Designing a Minibinder for Adenine DNA Glycosylase

A phenylalanine on a strand of the target stands out at this site, with aromatic side chains from the starting binder gathered around it. The target is adenine DNA glycosylase, a DNA repair enzyme, from the Terrabacteria group, and the binder is a helical protein of 64 residues. All structures and binding outcomes here are computed, not measured.

Target sequence: MTRSALASRLLRWFERHKRDLPWRREPRDPYHVWLSEVMLQQTQVATVIPYFERWTQRFPTLETLAAAPLDEVLKLWEGLGYYARARNLHAAARIIVHERRGQLPRTVEGLMALPGVGRYTAGAIASLAFGARAPVLDGNVRRVLSRIFGLARPTEAELWTLAESLLPRRRAGAFNEALMDLGATICTPRAPRCSACPLRALCKAYAGGHPEAYPSKPAKQQTPHREATTVVLVDGAGRALLGQRPRHGLLGGLWEFISAPRAPAGAAARHRSCPPTDLHPSDLTDLIAHKTGLRVKATQAEQLGIVKHAFTHFKLTRRVWLVRLPMPGRTPPRTNGYDRLIWATPAEVERLALTRSDRRIWEMYRARRPTLFD

Starting binder: MTDYSEITFDELEKLLKKFGLMTDPNFIEEAQFYLYYNDIEATEEELKKILKKNEKEFKDKHGL

Computed backbone of the complex, before any changes:
Amino acid sequence: MTRSALASRLLRWFERHKRDLPWRREPRDPYHVWLSEVMLQQTQVATVIPYFERWTQRFPTLETLAAAPLDEVLKLWEGLGYYARARNLHAAARIIVHERRGQLPRTVEGLMALPGVGRYTAGAIASLAFGARAPVLDGNVRRVLSRIFGLARPTEAELWTLAESLLPRRRAGAFNEALMDLGATICTPRAPRCSACPLRALCKAYAGGHPEAYPSKPAKQQTPHREATTVVLVDGAGRALLGQRPRHGLLGGLWEFISAPRAPAGAAARHRSCPPTDLHPSDLTDLIAHKTGLRVKATQAEQLGIVKHAFTHFKLTRRVWLVRLPMPGRTPPRTNGYDRLIWATPAEVERLALTRSDRRIWEMYRARRPTLFD
Amino acid sequence: MTDYSEITFDELEKLLKKFGLMTDPNFIEEAQFYLYYNDIEATEEELKKILKKNEKEFKDKHGL
Repeated sequence: MTRSALASRLLRWFERHKRDLPWRREPRDPYHVWLSEVMLQQTQVATVIPYFERWTQRFPTLETLAAAPLDEVLKLWEGLGYYARARNLHAAARIIVHERRGQLPRTVEGLMALPGVGRYTAGAIASLAFGARAPVLDGNVRRVLSRIFGLARPTEAELWTLAESLLPRRRAGAFNEALMDLGATICTPRAPRCSACPLRALCKAYAGGHPEAYPSKPAKQQTPHREATTVVLVDGAGRALLGQRPRHGLLGGLWEFISAPRAPAGAAARHRSCPPTDLHPSDLTDLIAHKTGLRVKATQAEQLGIVKHAFTHFKLTRRVWLVRLPMPGRTPPRTNGYDRLIWATPAEVERLALTRSDRRIWEMYRARRPTLFD
Repeated sequence: MTDYSEITFDELEKLLKKFGLMTDPNFIEEAQFYLYYNDIEATEEELKKILKKNEKEFKDKHGL
């Protein structure tokens, strides 16, 4: 099988079946190529489209993105997940504007010097926006190449070498997009539509009768379970205490309710000698004092609910408590683990950038919050 | 022994480059979650083994 025959079949198919996506509209804007490729990392196209459209409306240029405060950038990313992408986009935009006269680097090497731009993203930008002959290797391309060549357990180096060797001399960007579209729409992880595949006649996995076996899947493993405690602390003026996470740490720049992130799974949640609340009020008092320096009595604390999340490596159950103060809250005397602490009104909480799980916690509180004589 | 539970994104990225592991920002963030919620205190060599396992799990989940 020659490189030319594969490229010809794939490009002909792509010209007839390419997806009409907002970031593909001519003329191709390198900023849109970069933005979309970052947003698409571990995120579905249907989810990305509305985020891309709102983002480009607010930040139509690298200059407008670079000039924006991080809080606003994170707010527009809210709900998309993997928030480091937003921080890296912002940091990279500032580098490009302030150090490179607003011009994206045009080479793989130059692009990889930017925050959050790895080999895949650099290859995508260089080829799609700048016409460079650079390979790409995302999850879709990995699967397509593994199946075409019958590779059950390919190494990273093998796949990059294959991706590069298959690039046509011209139209490398279109070839790369065609591979990605083929993997997304035809050569899917399950139930690939091989009868519609332009590369079927060249595909070793199809010829062998078991295309889904390539690449091989690892054995499933049991994931650990962890628990954490979160306190929604509300003062007599109806404000909630929120902490801004340190900019460069986990979820940097995002706001959260006061949390204790290290409760062991099961042990902290199951105190059989304790009442059904599983937590003594003095424990919440200690948590609040430790994180904020505030000395509060949590004698009427109540469990607001739980929030669960399945990460790749473990599962987390956050137990959420509500603590009400009778008086307006005092300025916290210190912070421990937060860059800032504020007493936020409901309107202010709506404007802050939270993770989806902290937004859900806010909604749990709002559903329980007394309304005027209702 | 070093306490990695509050490692910054940039520090973790630097270690991943040193270890020859992926630096996908989504992987880095998921690894930060793991290190934070599991209160990881380890030698650098132990951390490398942990991150290699995390990388494998992340790649398997996302087809990488």

That phenylalanine is target F314, and the binder's second helix meets it with F33, Y34 and Y37. Below, residues belong to the binder unless marked as the target's. Each variant is made from and compared with the current lead, which at first is the starting binder.

Problem: Would dropping Y36F from consideration mean missing a better binder?

Solution: No, predicted binding declines. Y36, on the second helix, rests against target L250 and P261, whereas the variant cannot be placed reliably. Only a hydroxyl is removed, which suggests that it matters, although the contacts do not show why.

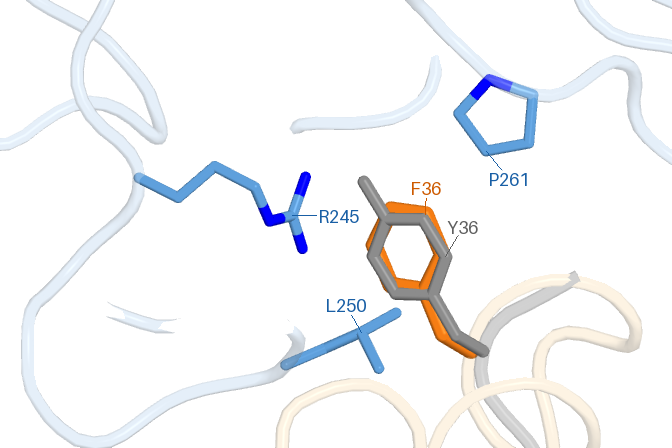
Y36F is shown with the old side chain in gray, the new one in orange, and target R245, L250 and P261 in blue. Throughout, dashed lines are the polar contacts of just the one model drawn; the discussion ignores those that don't recur across predictions.

Problem: Does Y34R make the association less stable?

Solution: Yes, it is predicted to be far less stable. Y34, on the second helix, lies against target H313 and F314, and with arginine no dependable binding arrangement emerges. A flexible, charged chain probably substitutes poorly for a ring beside these aromatic residues.

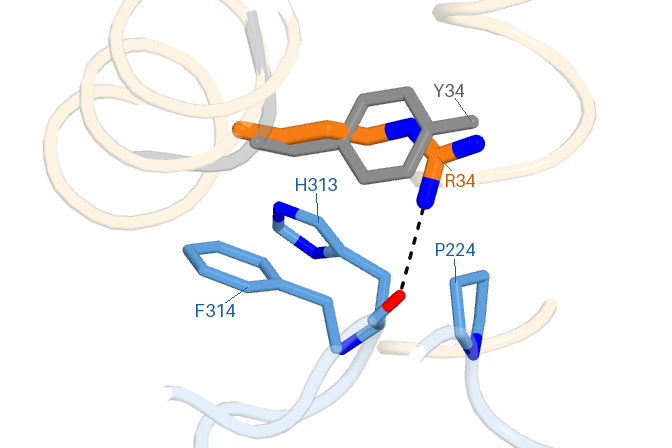
Y34R is shown with target P224, H313 and F314.

Problem: After E30N, F33Y and D60F, does binding go down?

Solution: Yes, predicted binding goes down. In the current lead, E30 hydrogen-bonds to target Y82 and T312, F33 nestles among target L250, L251, F311 and F314, and D60 on the third helix touches target P218. The variant's position is uncertain. Asparagine may be too short to replace E30, but the changes cannot be judged separately.

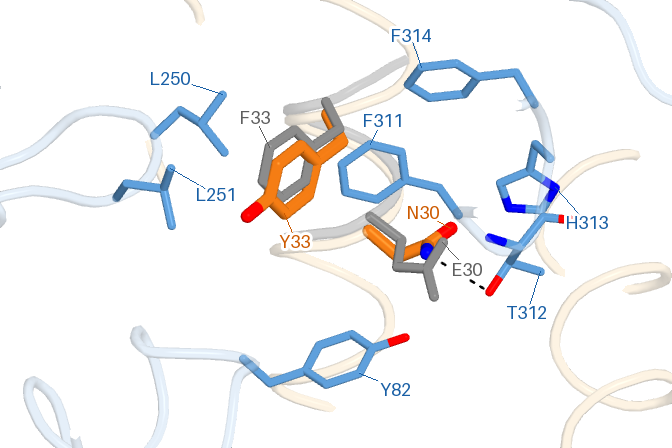
F33Y and E30N are shown with target Y82, L250, F311, T312 and F314.

Problem: Are T8S, E30I and K56Y together likely to hurt the interaction?

Solution: Yes, they are predicted to hurt it badly. Loop residue T8 leans on target H248, while K56 only grazes target P218, and the altered binder finds no clear seat. Isoleucine cannot make the side-chain hydrogen bonds of E30, a plausible but unisolated cause.

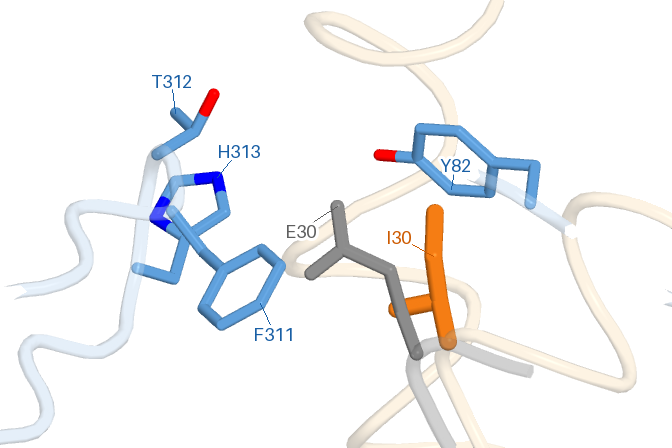
E30I is shown with target Y82, F311, T312 and H313.

Problem: Where does the variant with P25H, Q32F and N54L land relative to the current lead?

Solution: Far below it in predicted binding. On the second helix, P25 meets target G116 and Q32 meets target L250, while N54 on the third meets target H313. The larger rings may crowd the interface, but the new model is too uncertain to tell.

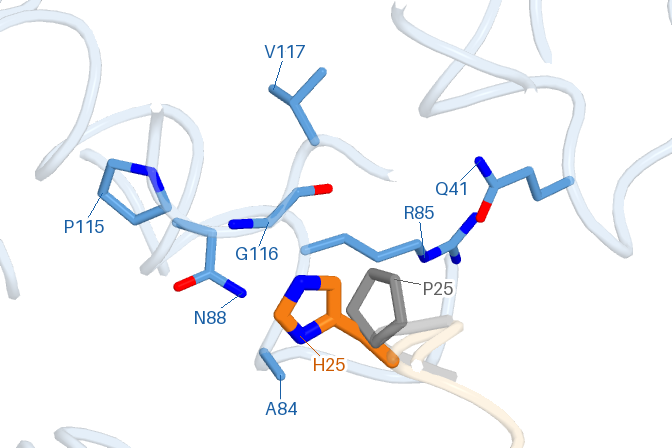
P25H is shown with target R85, P115, G116 and V117.

Problem: What is the predicted effect of Q32G, F33L and L64S on binding?

Solution: Negative. Q32 and F33 both cover target L250, and the terminal L64 touches target R142. The variant has no trustworthy placement. Every replacement is smaller and glycine tends to destabilize helices, so lost packing or a looser helix could contribute.

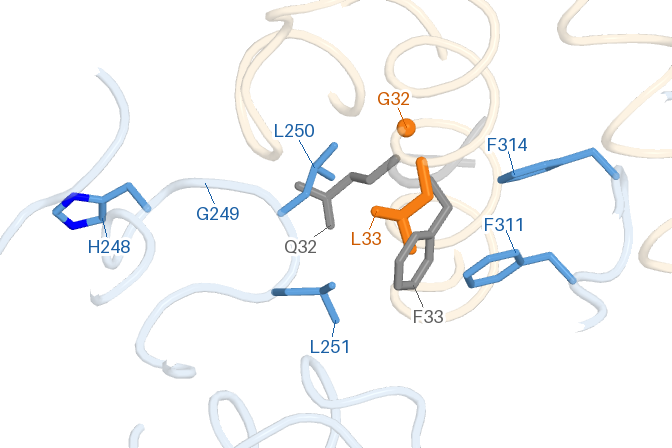
F33L and Q32G are shown with target L250, L251, F311 and F314.

Problem: Would passing over D10E mean missing a better binder?

Solution: Yes, it is predicted to bind better, and it becomes the current lead. Neither residue at this first-helix position holds a steady target contact, and N26 stops packing against target Q42, so the contacts do not explain the gain. Glutamate's greater preference for helices may help.

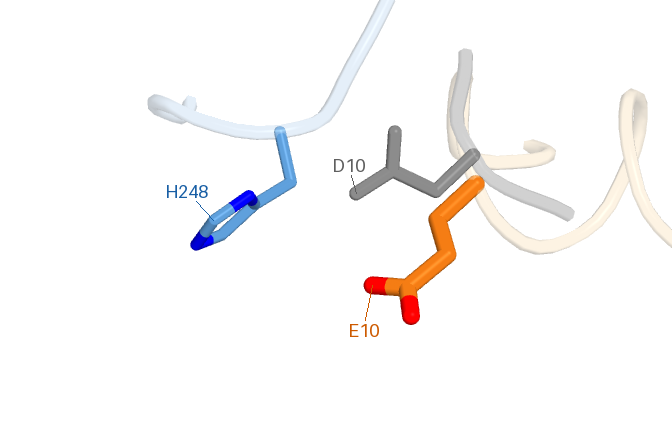
D10E is shown with target H248.

Problem: Do F33H, N38M and N54L make the association less stable?

Solution: No, it is predicted to become more stable, and all three changes join D10E in the current lead. H33 keeps the phenylalanine's neighbors. At the end of the second helix, M38 gives up a hydrogen bond to target R226 but still lies against it, and also reaches target P224 and F314. L54 stays against target H313 and adds a backbone hydrogen bond to it, while E57 trades its bond to that histidine for packing. Broader nonpolar contact may help, though no single change can take the credit.

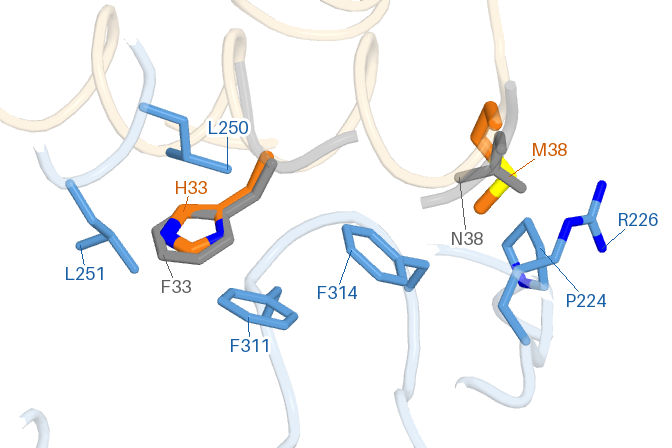
F33H and N38M are shown with target P224, R226, L250, F311 and F314.

Problem: Does binding fall after M38H, D39G and L54Q?

Solution: Yes, it is predicted to fall. H38 keeps target R226 and F314 but loses target P224, and glycine removes the salt bridge from loop residue D39 to target R262. Q54 still touches target H313, without the backbone hydrogen bond. E57 regains its bond to that histidine, apparently too little to offset the losses.

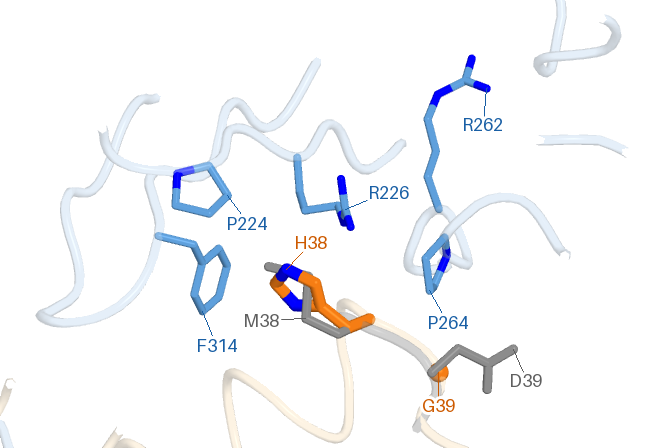
M38H and D39G are shown with target P224, R226, R262 and F314.

Problem: Are F9H, N26L and D60Y likely to harm the interaction?

Solution: Yes, the prediction is that they harm it. On the first helix, H9 keeps the backbone hydrogen bond with target H248 but loses contact with target A84 and N88. L26 fits against target Q41, Q42, Y82 and R85, without the hydrogen bonds that asparagine makes there. Y60 stays on target P218. The losses seem to outweigh new bonds from H62 to target Q42 and T312.

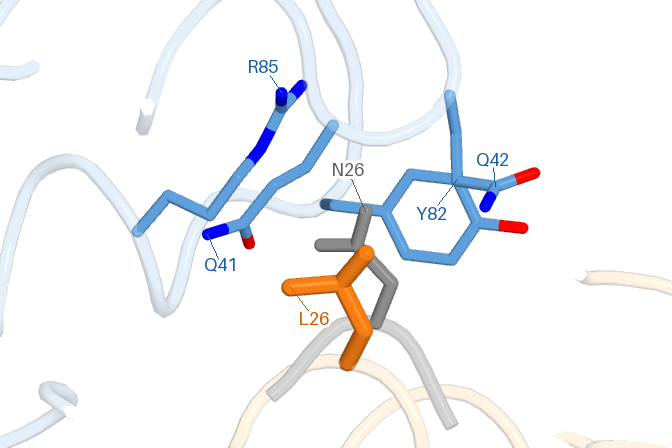
N26L is shown with target Q41, Q42, Y82 and R85.

Problem: Where do F9W, D24Q and E57Q place the binder relative to the current lead?

Solution: Above it in predicted binding, so all three are carried forward. W9 retains contact with target A84 and the backbone bond with target H248, though it leaves target N88. Loop residue Q24 hydrogen-bonds to target Q42, which aspartate only brushes. Q57 remains against target H313 and bonds to target Q221. Elsewhere, H62 gains a bond to target T312 and N26 loses one to target R85. Glutamine both donates and accepts hydrogen bonds, which may suit these polar partners, but the contributions are not separated.

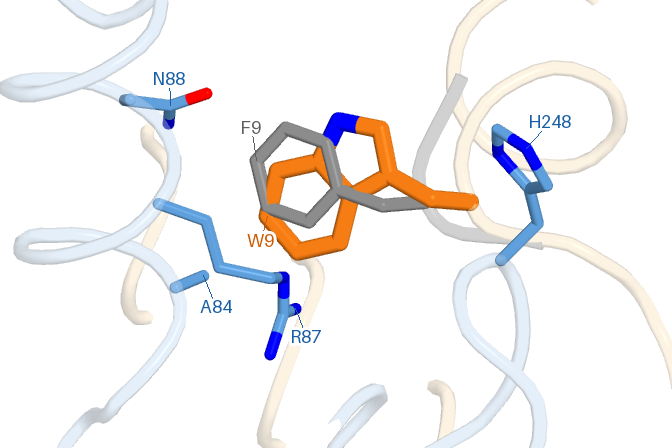
F9W is shown with target A84, R87, N88 and H248.

Problem: Briefly, what is the predicted effect of N26W, E30M and Y36V on binding?

Solution: Strongly negative. N26 bonds to target Q41 and Q42, E30 bonds to target Y82 and T312, and Y36 covers target L250 and P261. With all of them replaced, the model settles on no convincing complex, perhaps because the second helix loses its fit along its length.

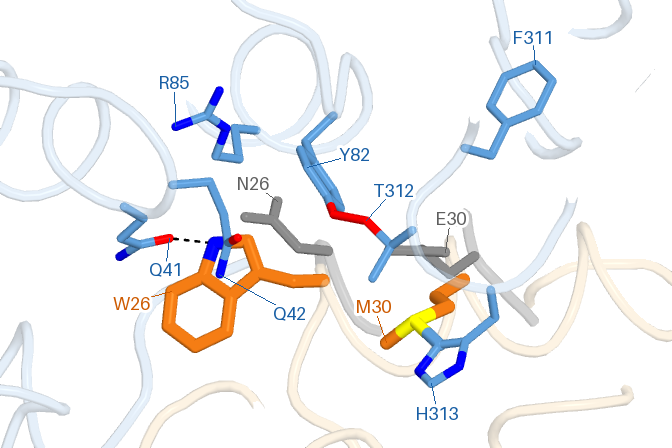
N26W and E30M are shown with target Q41, Q42, Y82 and T312.

Problem: Would leaving out E30Y mean overlooking a better binder?

Solution: No, predicted binding declines sharply. Glutamate links target Y82 with both the side chain and backbone of target T312, while the tyrosine variant cannot be positioned with confidence. This lone change suggests that a bulky ring cannot stand in for the carboxylate's hydrogen bonds.

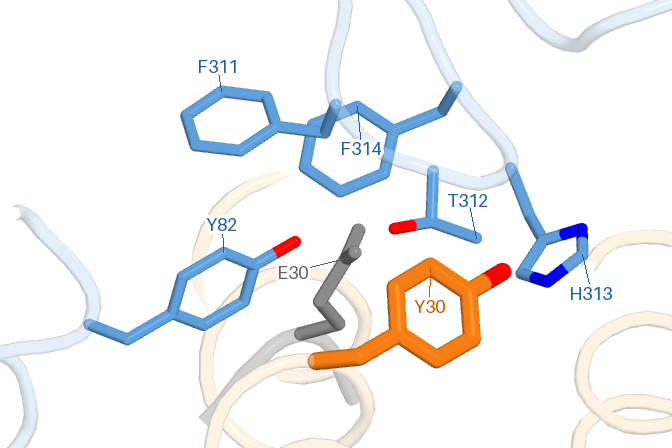
E30Y is shown with target Y82, F311, T312 and H313.

Problem: Do Y36I, F58N and G63N destabilize the association?

Solution: Yes, computed stability drops greatly. Y36 sits on target L250 and P261, F58 on the third helix meets target Q42, and G63 skims target G139 and R142. The variant's contacts are unresolved. Losing both rings could be responsible, as could losing a flexible glycine near the chain's end.

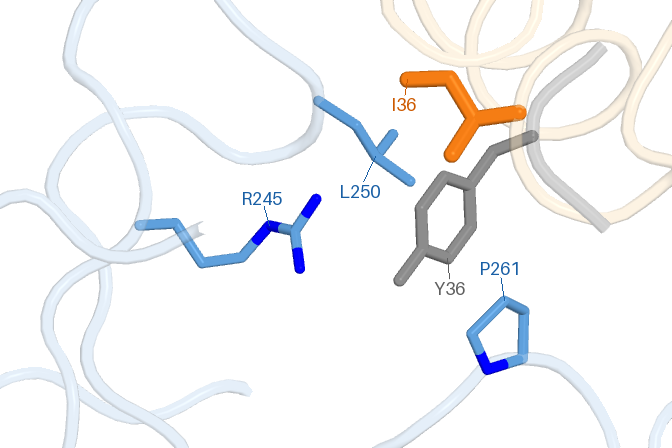
Y36I is shown with target R245, L250 and P261, with the variant laid onto the earlier design's pose.

Problem: Does binding go down with T8S alone?

Solution: No, predicted binding stays about level, and the current lead keeps T8. Serine touches target H248 as threonine does, so the methyl group seems dispensable. This also makes T8S an unlikely cause of the earlier decline with E30I and K56Y.

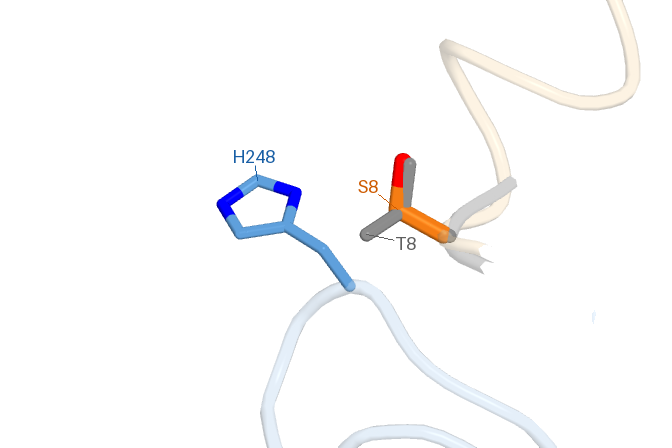
T8S is shown with target H248.

Problem: Is M38E likely to hurt the interaction?

Solution: Yes, it is expected to hurt. Glutamate forms a salt bridge with target R226 but gives up methionine's contacts with target P224 and F314. Nonpolar coverage appears to be worth more here than a charge pair, which must compete with water.

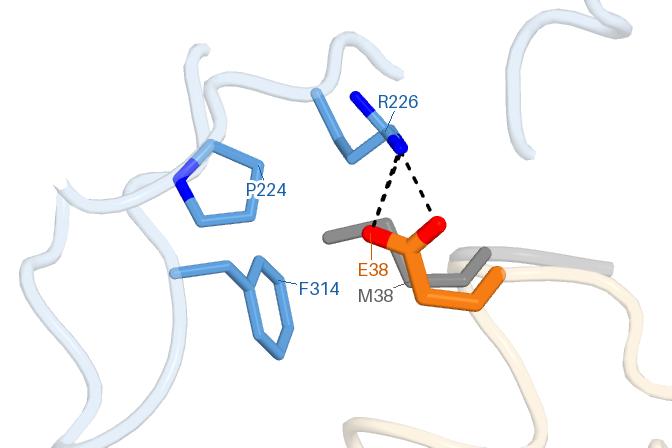
M38E is shown with target P224, R226 and F314.

Problem: In short, how are N26V, E30V and L64S predicted to affect binding?

Solution: Very negatively. Valine can reproduce neither the side-chain bonds of N26 to target Q41 and Q42 nor those of E30 to target Y82 and T312, and no reliable binding mode appears. L64 has only glancing contact with the target in the current lead, so the valines are the likelier cause.

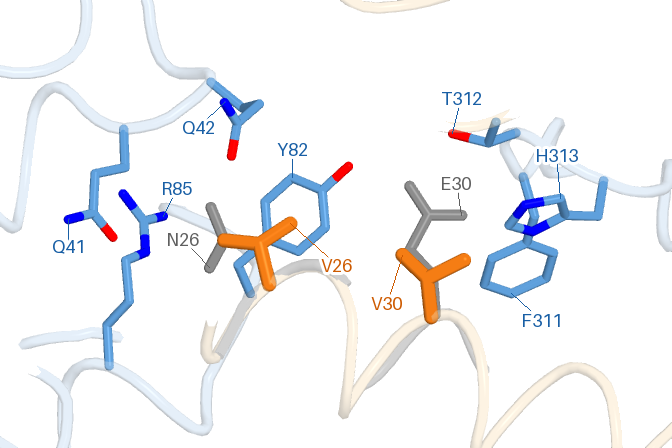
N26V and E30V are shown with target Q41, Q42, Y82 and T312, with the variant superimposed on the earlier design's pose.

The best design overall carries F9W, D10E, D24Q, F33H, N38M, N54L and E57Q. It is predicted to bind far better than the starting binder, and its interface is modelled with confidence.

Final binder: MTDYSEITWEELEKLLKKFGLMTQPNFIEEAQHYLYYMDIEATEEELKKILKKLEKQFKDKHGL

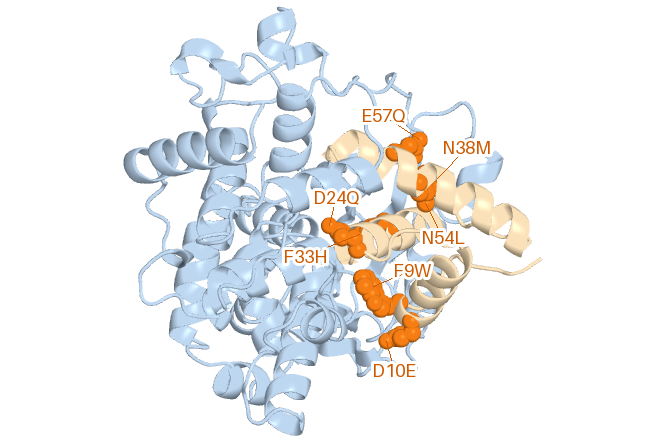
The final complex is shown with the target in pale blue, the binder in pale orange, and side chains that differ from the start as orange spheres.

The predictions favor an interface carried by the second helix, polar at one end and rich in rings at the other. At the polar end, they favor E30 between target Y82 and T312, since every variant replacing it fares worse. N26 beside target Q41 and Q42 also looks worth keeping, though the evidence comes only from combined changes. At the other end, they favor tyrosine at 34 and 36, each supported by a single change, and accept histidine at 33. Methionine is preferred at 38, where it spans target P224, R226 and F314. E29 and Y37 also contact the target but are untested.

Around this core, the favored combinations have a large aromatic at 9, glutamines at 24 and 57, leucine at 54 and aspartate at 39 facing target R262. Glutamate at 10 improves predicted binding on its own, and position 8 accepts serine or threonine. The predictions argue against putting hydrophobic side chains at 26 or 30, replacing the tyrosines at 34 and 36, or trading the packing at 38 for a salt bridge.